Scientist: Which surface of the target does this nanobody cover? The target is a bacterial protein with a MerR-type helix-turn-helix domain.

Target: MSQEILYTVPQLSKELAITERTIRFYESKNLIKPKRVGSTRIFNYKDRARLLIILRAKKLGFSLKEIKTYLDLYEVEPSQKIQSKNALKAISHRLFQLEDQKKEINIIIKELKSLKKDIVKTLEHS

Starting nanobody: DVQLQESGGGLVQAGGSLRLSCAASGSLLSFLEVGWWRQAPGKEREFVARIIGGPIKGLADSVKGRFTISIDSAENTLALQMNRLKPEDTAVYYCFALGGSQYWGQGTQVTVSS

Co-folded model of the target and the binder:
Amino acid sequence: MSQEILYTVPQLSKELAITERTIRFYESKNLIKPKRVGSTRIFNYKDRARLLIILRAKKLGFSLKEIKTYLDLYEVEPSQKIQSKNALKAISHRLFQLEDQKKEINIIIKELKSLKKDIVKTLEHS
Amino acid sequence: DVQLQESGGGLVQAGGSLRLSCAASGSLLSFLEVGWWRQAPGKEREFVARIIGGPIKGLADSVKGRFTISIDSAENTLALQMNRLKPEDTAVYYCFALGGSQYWGQGTQVTVSS
């Protein structure tokens, strides 16, 4: 297949299950830079791949700044060593945050279970 | 470098079923997208089914309700279950993966006789 597949905003919105406003928002943040033919934005396969990277990273809890830093390095460093080091640092930080949040959530769960037990006791004695 | 190998193609009568498998040299879960495309003689390669990172599954309109796409993470295989096959489904089916590059398998022939 030598022909490049091209996408419009409505096509990507439907395919990726996101709003057209979301796609335009990422363009406004310079995370993707589609070409324009007249007033129509045209995305190639690289633009679509960048959008997929953004959506995956947002789902994992990375900031737009972290995502932009990764995307800006993607095409500058063919060896991907700097990209890999940047990604490792960001992933490690996010894992630390999530593990800390998990500990806090577990404490809250223990407190609620204790409160529930006390309330059940009160209802049994009344 | 990622290698993709399809299997499970063959000859089947209309109304029958086939299950295609694609084995990958890298973890299928690490790709941004995995999927199936097909090419009938004299036609351009067309989309059949995909799984995009996160829970997004997509199917071409012509196969909705008949085909199912799934990943077996234990076996690291991408599957396409094809039910109620029609002669129009006759094509070479290609496994596709999107990661750092686009990767294609060699293709497996599916022939549906009337």

Colleague: A mostly helical face, where the target's hydrophobic Leu52 and Ile53 lie among charged Glu15, Arg48 and Arg56. The binder's Leu32 rests on Leu52, Ile53 and Arg56, while its Glu33 and Arg50 form salt bridges with Arg48 and Glu15, respectively. Numbering is sequential along each chain. All structures and binding effects here are computed, not measured, and may be mistaken.

Scientist: What happens with isoleucine 52 to arginine and isoleucine 56 to arginine in the binder's CDR2?

Colleague: The variant ranks worse, with no reliable pose. The binder's Ile52 lies against the target's Leu52, so a charge there plausibly spoils a hydrophobic contact.

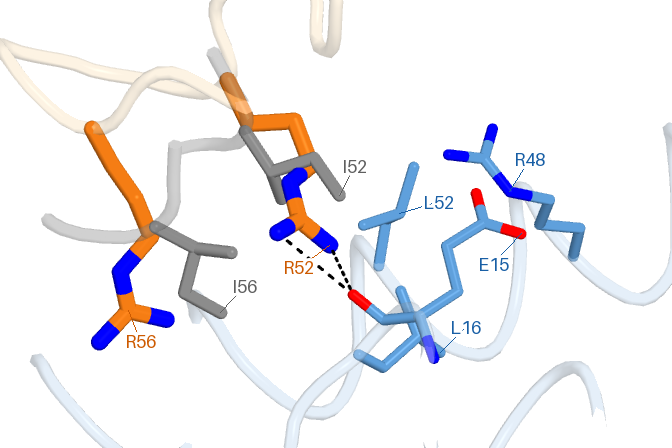
Arginines at binder positions 52 and 56 near target Glu15 and Leu52, with old side chains gray, new ones orange and target residues blue. Dashes in these pictures mark polar contacts in a single prediction; the text counts only contacts that most of the models share.

Scientist: And leucine 32 to glycine, glutamate 33 to aspartate, isoleucine 52 to phenylalanine and leucine 98 to isoleucine?

Colleague: A predicted loss, without a dependable placement. Glycine strips away a central hydrophobic side chain in CDR1, and the shorter aspartate may not reach the target's Arg48.

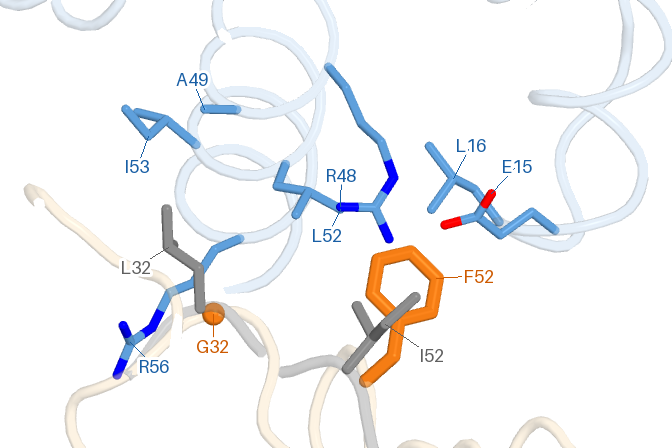
Binder Gly32 and Phe52, overlaid on the earlier pose, near target Leu52, Ile53 and Arg56.

Scientist: What about isoleucine 56 to leucine with glycine 99 to tyrosine?

Colleague: The score is about level, so the incumbent, our best design so far, stays. Leu56 settles against the target's Leu16 and the binder's Leu98 gains contact with Tyr45, but Tyr99, like the glycine, only grazes the target's Tyr74.

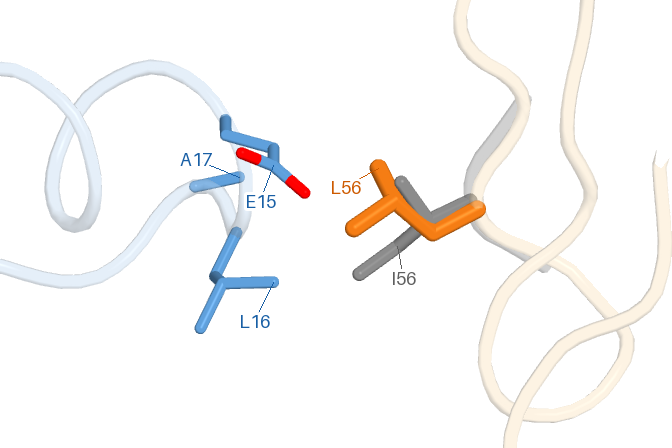
Binder Leu56 beside target Glu15 and Leu16.

Scientist: Leucine 29 to methionine, glutamate 33 to tryptophan and arginine 50 to lysine?

Colleague: That underperforms in silico and has no trustworthy pose. Lysine keeps the positive charge, but tryptophan cannot replace the salt bridge to the target's Arg48, making it the likelier cause.

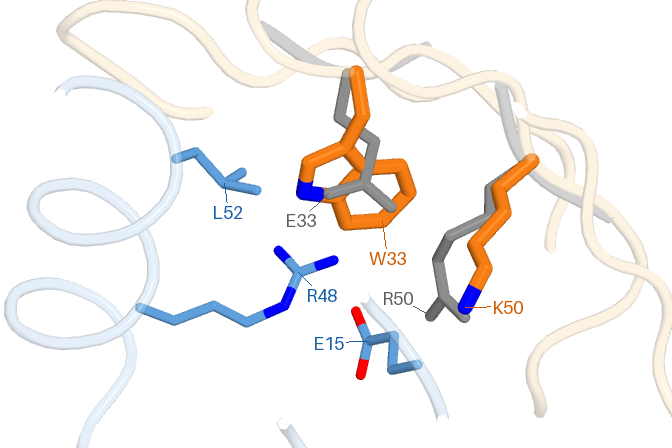
Binder Trp33 and Lys50, overlaid on the earlier pose, near target Glu15 and Arg48.

Scientist: Suppose we take leucine 29 to tyrosine, glutamate 33 to threonine, proline 55 to glutamine and glutamine 102 to phenylalanine.

Colleague: The result is inferior by the score, its placement uncertain. The binder again loses its charged partner for Arg48, and Gln102, which leans on the target's Tyr45, is replaced too. Their effects cannot be separated.

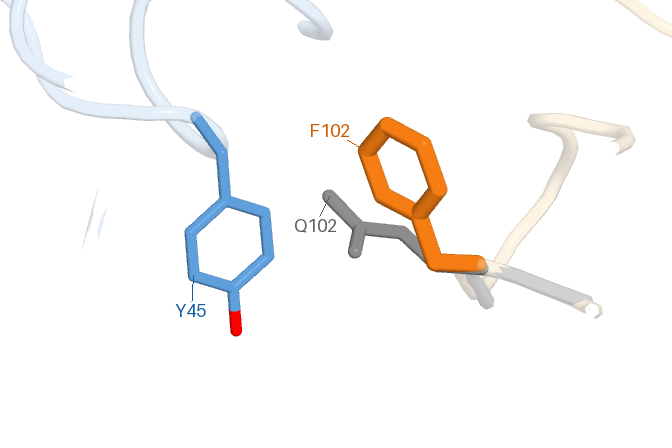
Binder Phe102, overlaid on the earlier pose, beside target Tyr45.

Scientist: How do phenylalanine 31 to leucine and glycine 99 to serine fare?

Colleague: They rank about the same and are not kept. Either residue at 31 just brushes the target's Arg56, and Ser99 makes no lasting contact.

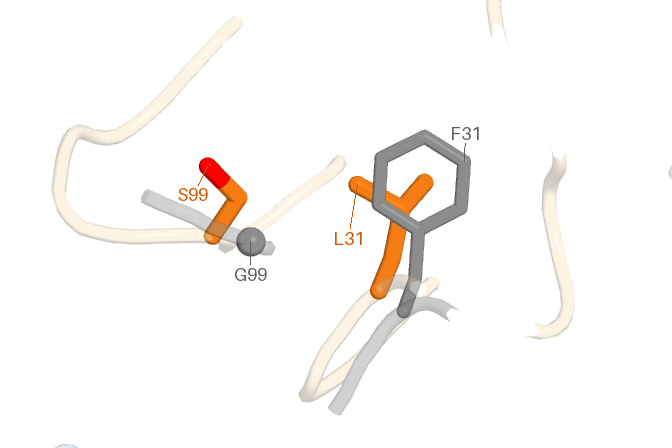
The mutations to Leu31 and Ser99 in the binder.

Scientist: And proline 55 to leucine with glycine 100 to aspartate?

Colleague: They are predicted to impair binding, and no convincing pose emerges. The originals only skim the target's Lys59 and Tyr74, so contacts explain little. Replacing proline and glycine might alter loop shape.

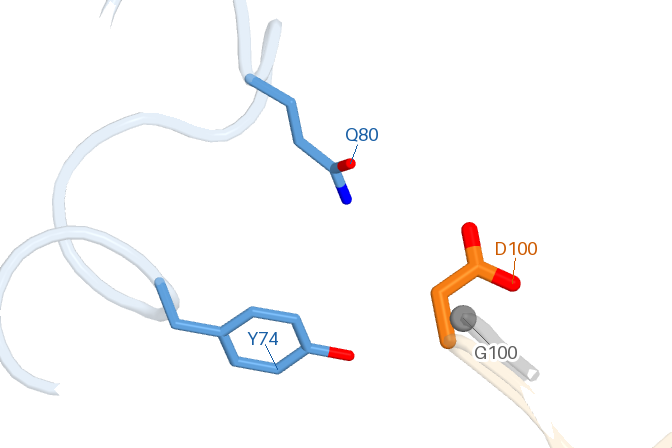
Binder Asp100, overlaid on the earlier pose, near target Tyr74 and Gln80.

Scientist: What of leucine 29 to isoleucine, glutamate 33 to valine and proline 55 to phenylalanine?

Colleague: A predicted loss, with the pose unresolved. Position 29 bonds to the target's Arg56 through its backbone, which isoleucine could still do, whereas valine offers Arg48 no charge.

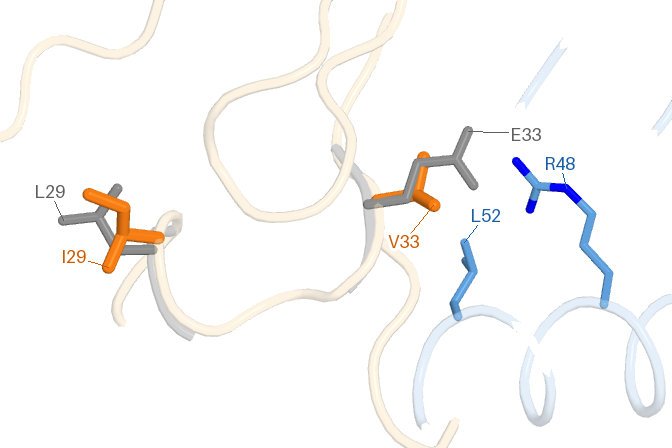
Binder Ile29 and Val33, overlaid on the earlier pose, with target Arg48 and Leu52.

Scientist: Leucine 32 to isoleucine, glutamate 33 to lysine and leucine 98 to glutamate?

Colleague: This ranks worse and cannot be placed with confidence. Lys33 would face the target's Arg48 with a like charge, and Glu98 would bring a charge near the target's nonpolar Ala49 and Leu52.

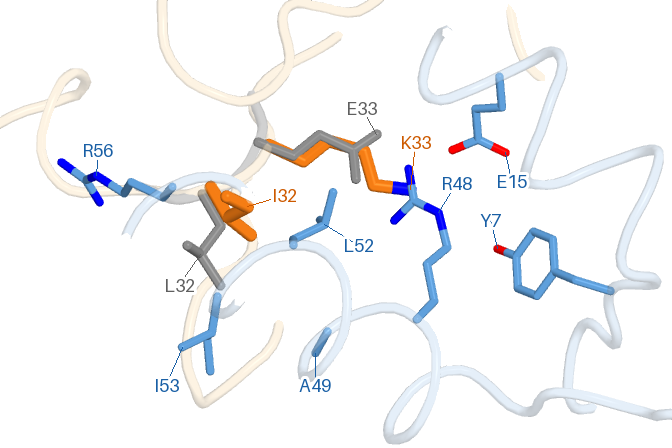
Binder Ile32 and Lys33, overlaid on the earlier pose, near target Arg48, Leu52 and Ile53.

Scientist: What about exchanging charges, glutamate 33 to arginine and arginine 50 to aspartate?

Colleague: The variant is inferior by the score and lacks a reliable pose. In the original arrangement both salt bridges, to the target's Arg48 and Glu15, would become repulsions.

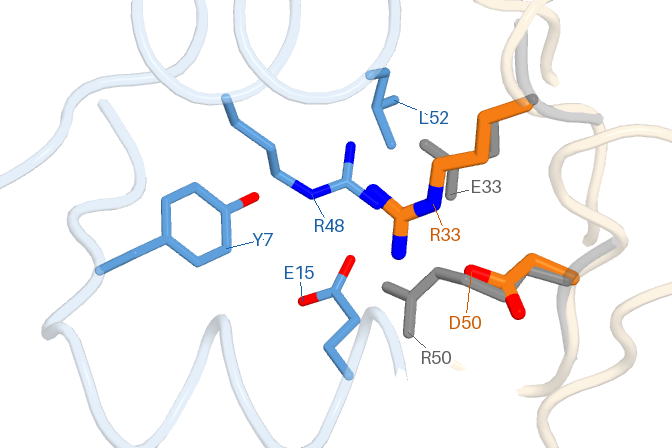
Binder Arg33 and Asp50, overlaid on the earlier pose, near target Glu15 and Arg48.

Scientist: How about serine 30 to alanine, glycine 53 to asparagine and glycine 100 to asparagine?

Colleague: A large predicted gain, and this becomes the incumbent. Asn53 lies against the target's Arg56, where glycine made no stable contact, and the binder's Leu32 adds contact with Ala49. Ala30 gives up a backbone hydrogen bond to Arg56, while Asn100 still only grazes Tyr74. The added packing may explain it, though no mutation is isolated.

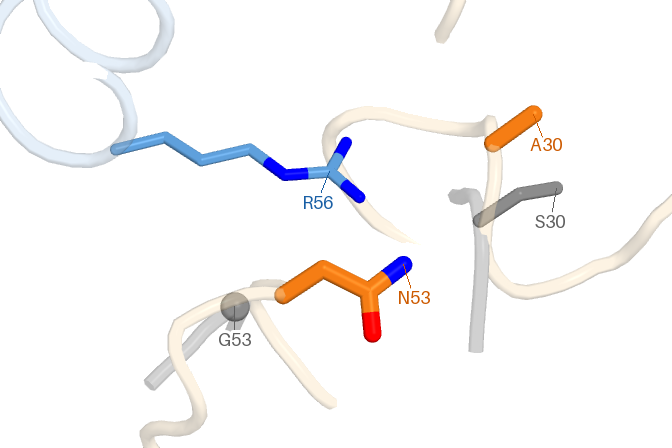
Binder Ala30 and Asn53 around target Arg56.

Scientist: From there, glycine 99 to glutamate, asparagine 100 to aspartate and serine 101 to aspartate?

Colleague: That underperforms the incumbent in silico. None of these CDR3 acids finds a firm partner, and the target's nearby Glu77 may repel them. The binder also loses Phe31's backbone hydrogen bond to Arg56 and Leu32's contact with Ala49.

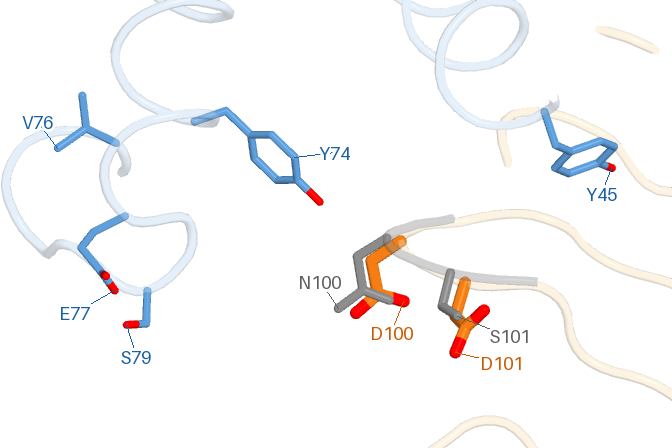
Binder Asp100 and Asp101 near target Tyr74 and Glu77.

Scientist: Leucine 32 to isoleucine, glutamate 33 to tryptophan and arginine 50 to tyrosine?

Colleague: It ranks far worse, with no dependable pose. The salt bridges to the target's Arg48 and Glu15 both go, and isoleucine's different branching may fit the hydrophobic patch less well.

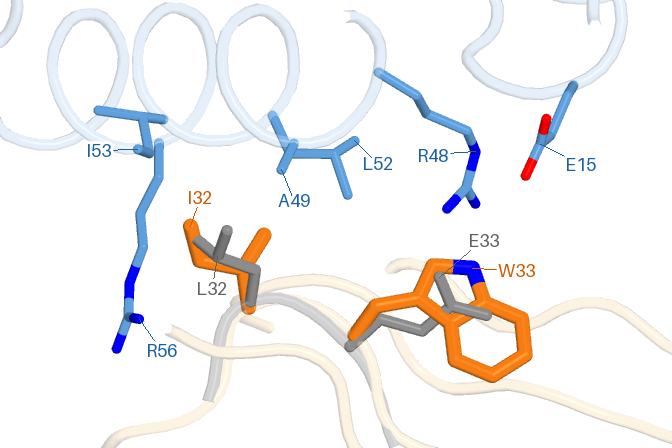
Binder Ile32 and Trp33, overlaid on the earlier pose, near target Arg48, Ala49 and Leu52.

Scientist: And glycine 54 to leucine with glycine 99 to leucine?

Colleague: They are predicted to improve binding, and both are carried forward. Where glycine had no steady contact, Leu54 nestles against the target's Leu55 and Arg56 and makes a backbone hydrogen bond to Lys59. The backbones of the binder's Leu99 and Asn53 now bond to Tyr74 and Arg56, respectively. The leucines may help position both loops.

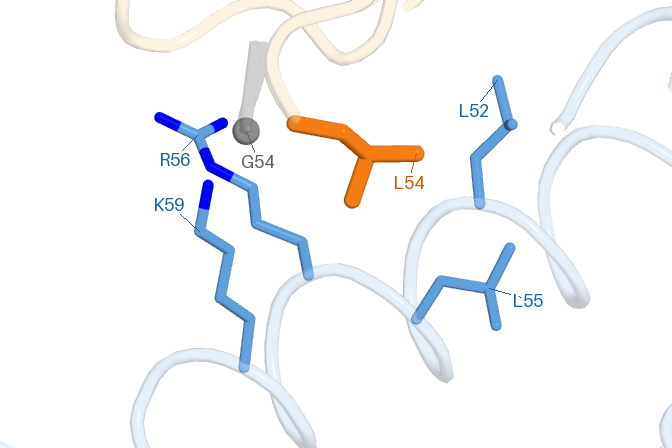
Binder Leu54 beside target Leu55, Arg56 and Lys59.

Scientist: What follows from arginine 50 to glutamate, isoleucine 52 to leucine, leucine 54 to isoleucine and leucine 99 to phenylalanine?

Colleague: A large predicted loss. The binder adopts a different pose, with Glu50 pairing with the target's Arg48 instead of Glu15. Ile54 moves onto the target's Ile53 and Ala57, and Phe99 spreads over Tyr74, Pro78, Gln80 and Gln83. The charge reversal may drive that shift, and the new contacts do not compensate.

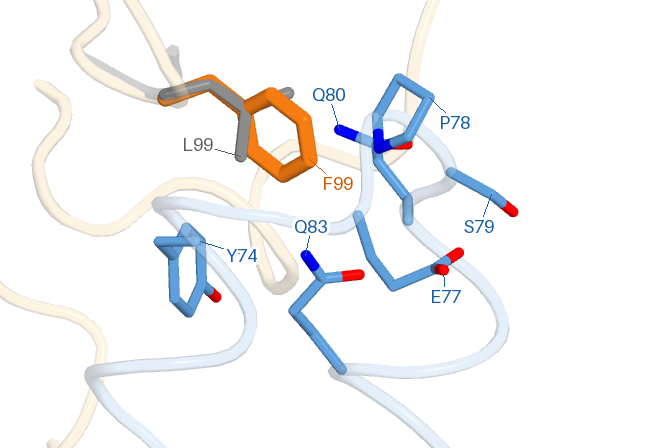
Binder Phe99 near target Tyr74, Pro78, Gln80 and Gln83, with the old binder overlaid on the new pose.

Scientist: And leucine 29 to glutamine, arginine 50 to lysine, isoleucine 52 to leucine and proline 55 to glutamate?

Colleague: This variant is superior by the score and replaces the incumbent. Glu55 forms a salt bridge with the target's Lys59, which proline hardly reached, plausibly helping. Lys50 keeps the bridge to Glu15, Gln29 keeps the backbone bond to Arg56, and the binder's Leu52 retains isoleucine's contacts. Asn53 trades its bond to Arg56 for one to the backbone of the target's Leu52, while Leu54 loses its contacts with Leu55 and Lys59.

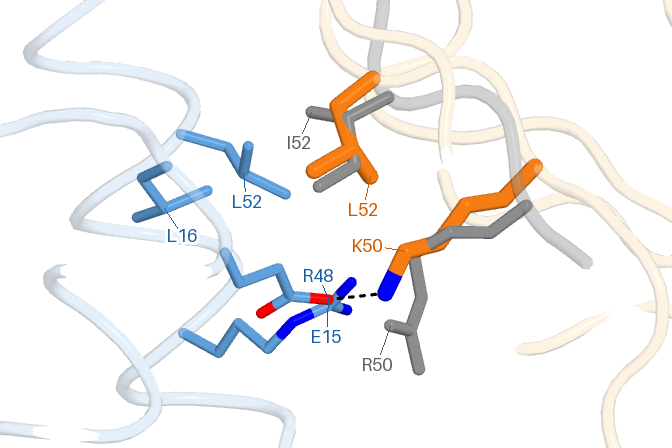
Binder Lys50 and Leu52 near target Glu15, Arg48 and Leu52.

Scientist: Which design is best overall?

Colleague: That last one, which ranks far better than the start and has a confidently predicted interface.

Final nanobody: DVQLQESGGGLVQAGGSLRLSCAASGSLQAFLEVGWWRQAPGKEREFVAKILNLEIKGLADSVKGRFTISIDSAENTLALQMNRLKPEDTAVYYCFALLNSQYWGQGTQVTVSS

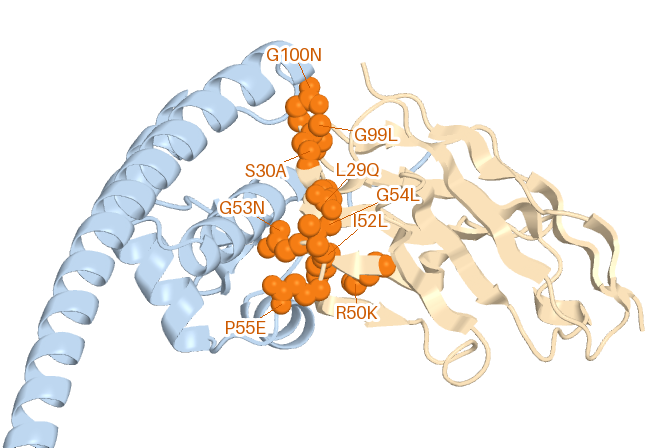
The final complex, target pale blue and binder pale orange, with side chains that differ from the start as orange spheres.

Scientist: So what does this target want from a binder?

Colleague: The predictions favor a hydrophobic center flanked by matched charges. Leucine at binder position 32 covers the target's Ala49, Leu52 and Ile53, helped by leucine or isoleucine at 52. Glutamate at 33 meets Arg48, arginine or lysine at 50 meets Glu15, and glutamate at 55 meets Lys59. The target's Arg56 takes backbone bonds from CDR1 and packing from Asn53. In CDR3, Leu98 and Gln102 cover the target's Tyr45, while Leu99 and Asn100 bond to Tyr74, Glu77 and Pro78.

The predictions argue against reversing the charges at 33 and 50, putting a charge at 52, or clustering acids in CDR3. Every variant that replaces Glu33 ranks worse, but mutations always come in groups, so each single-position preference remains an inference.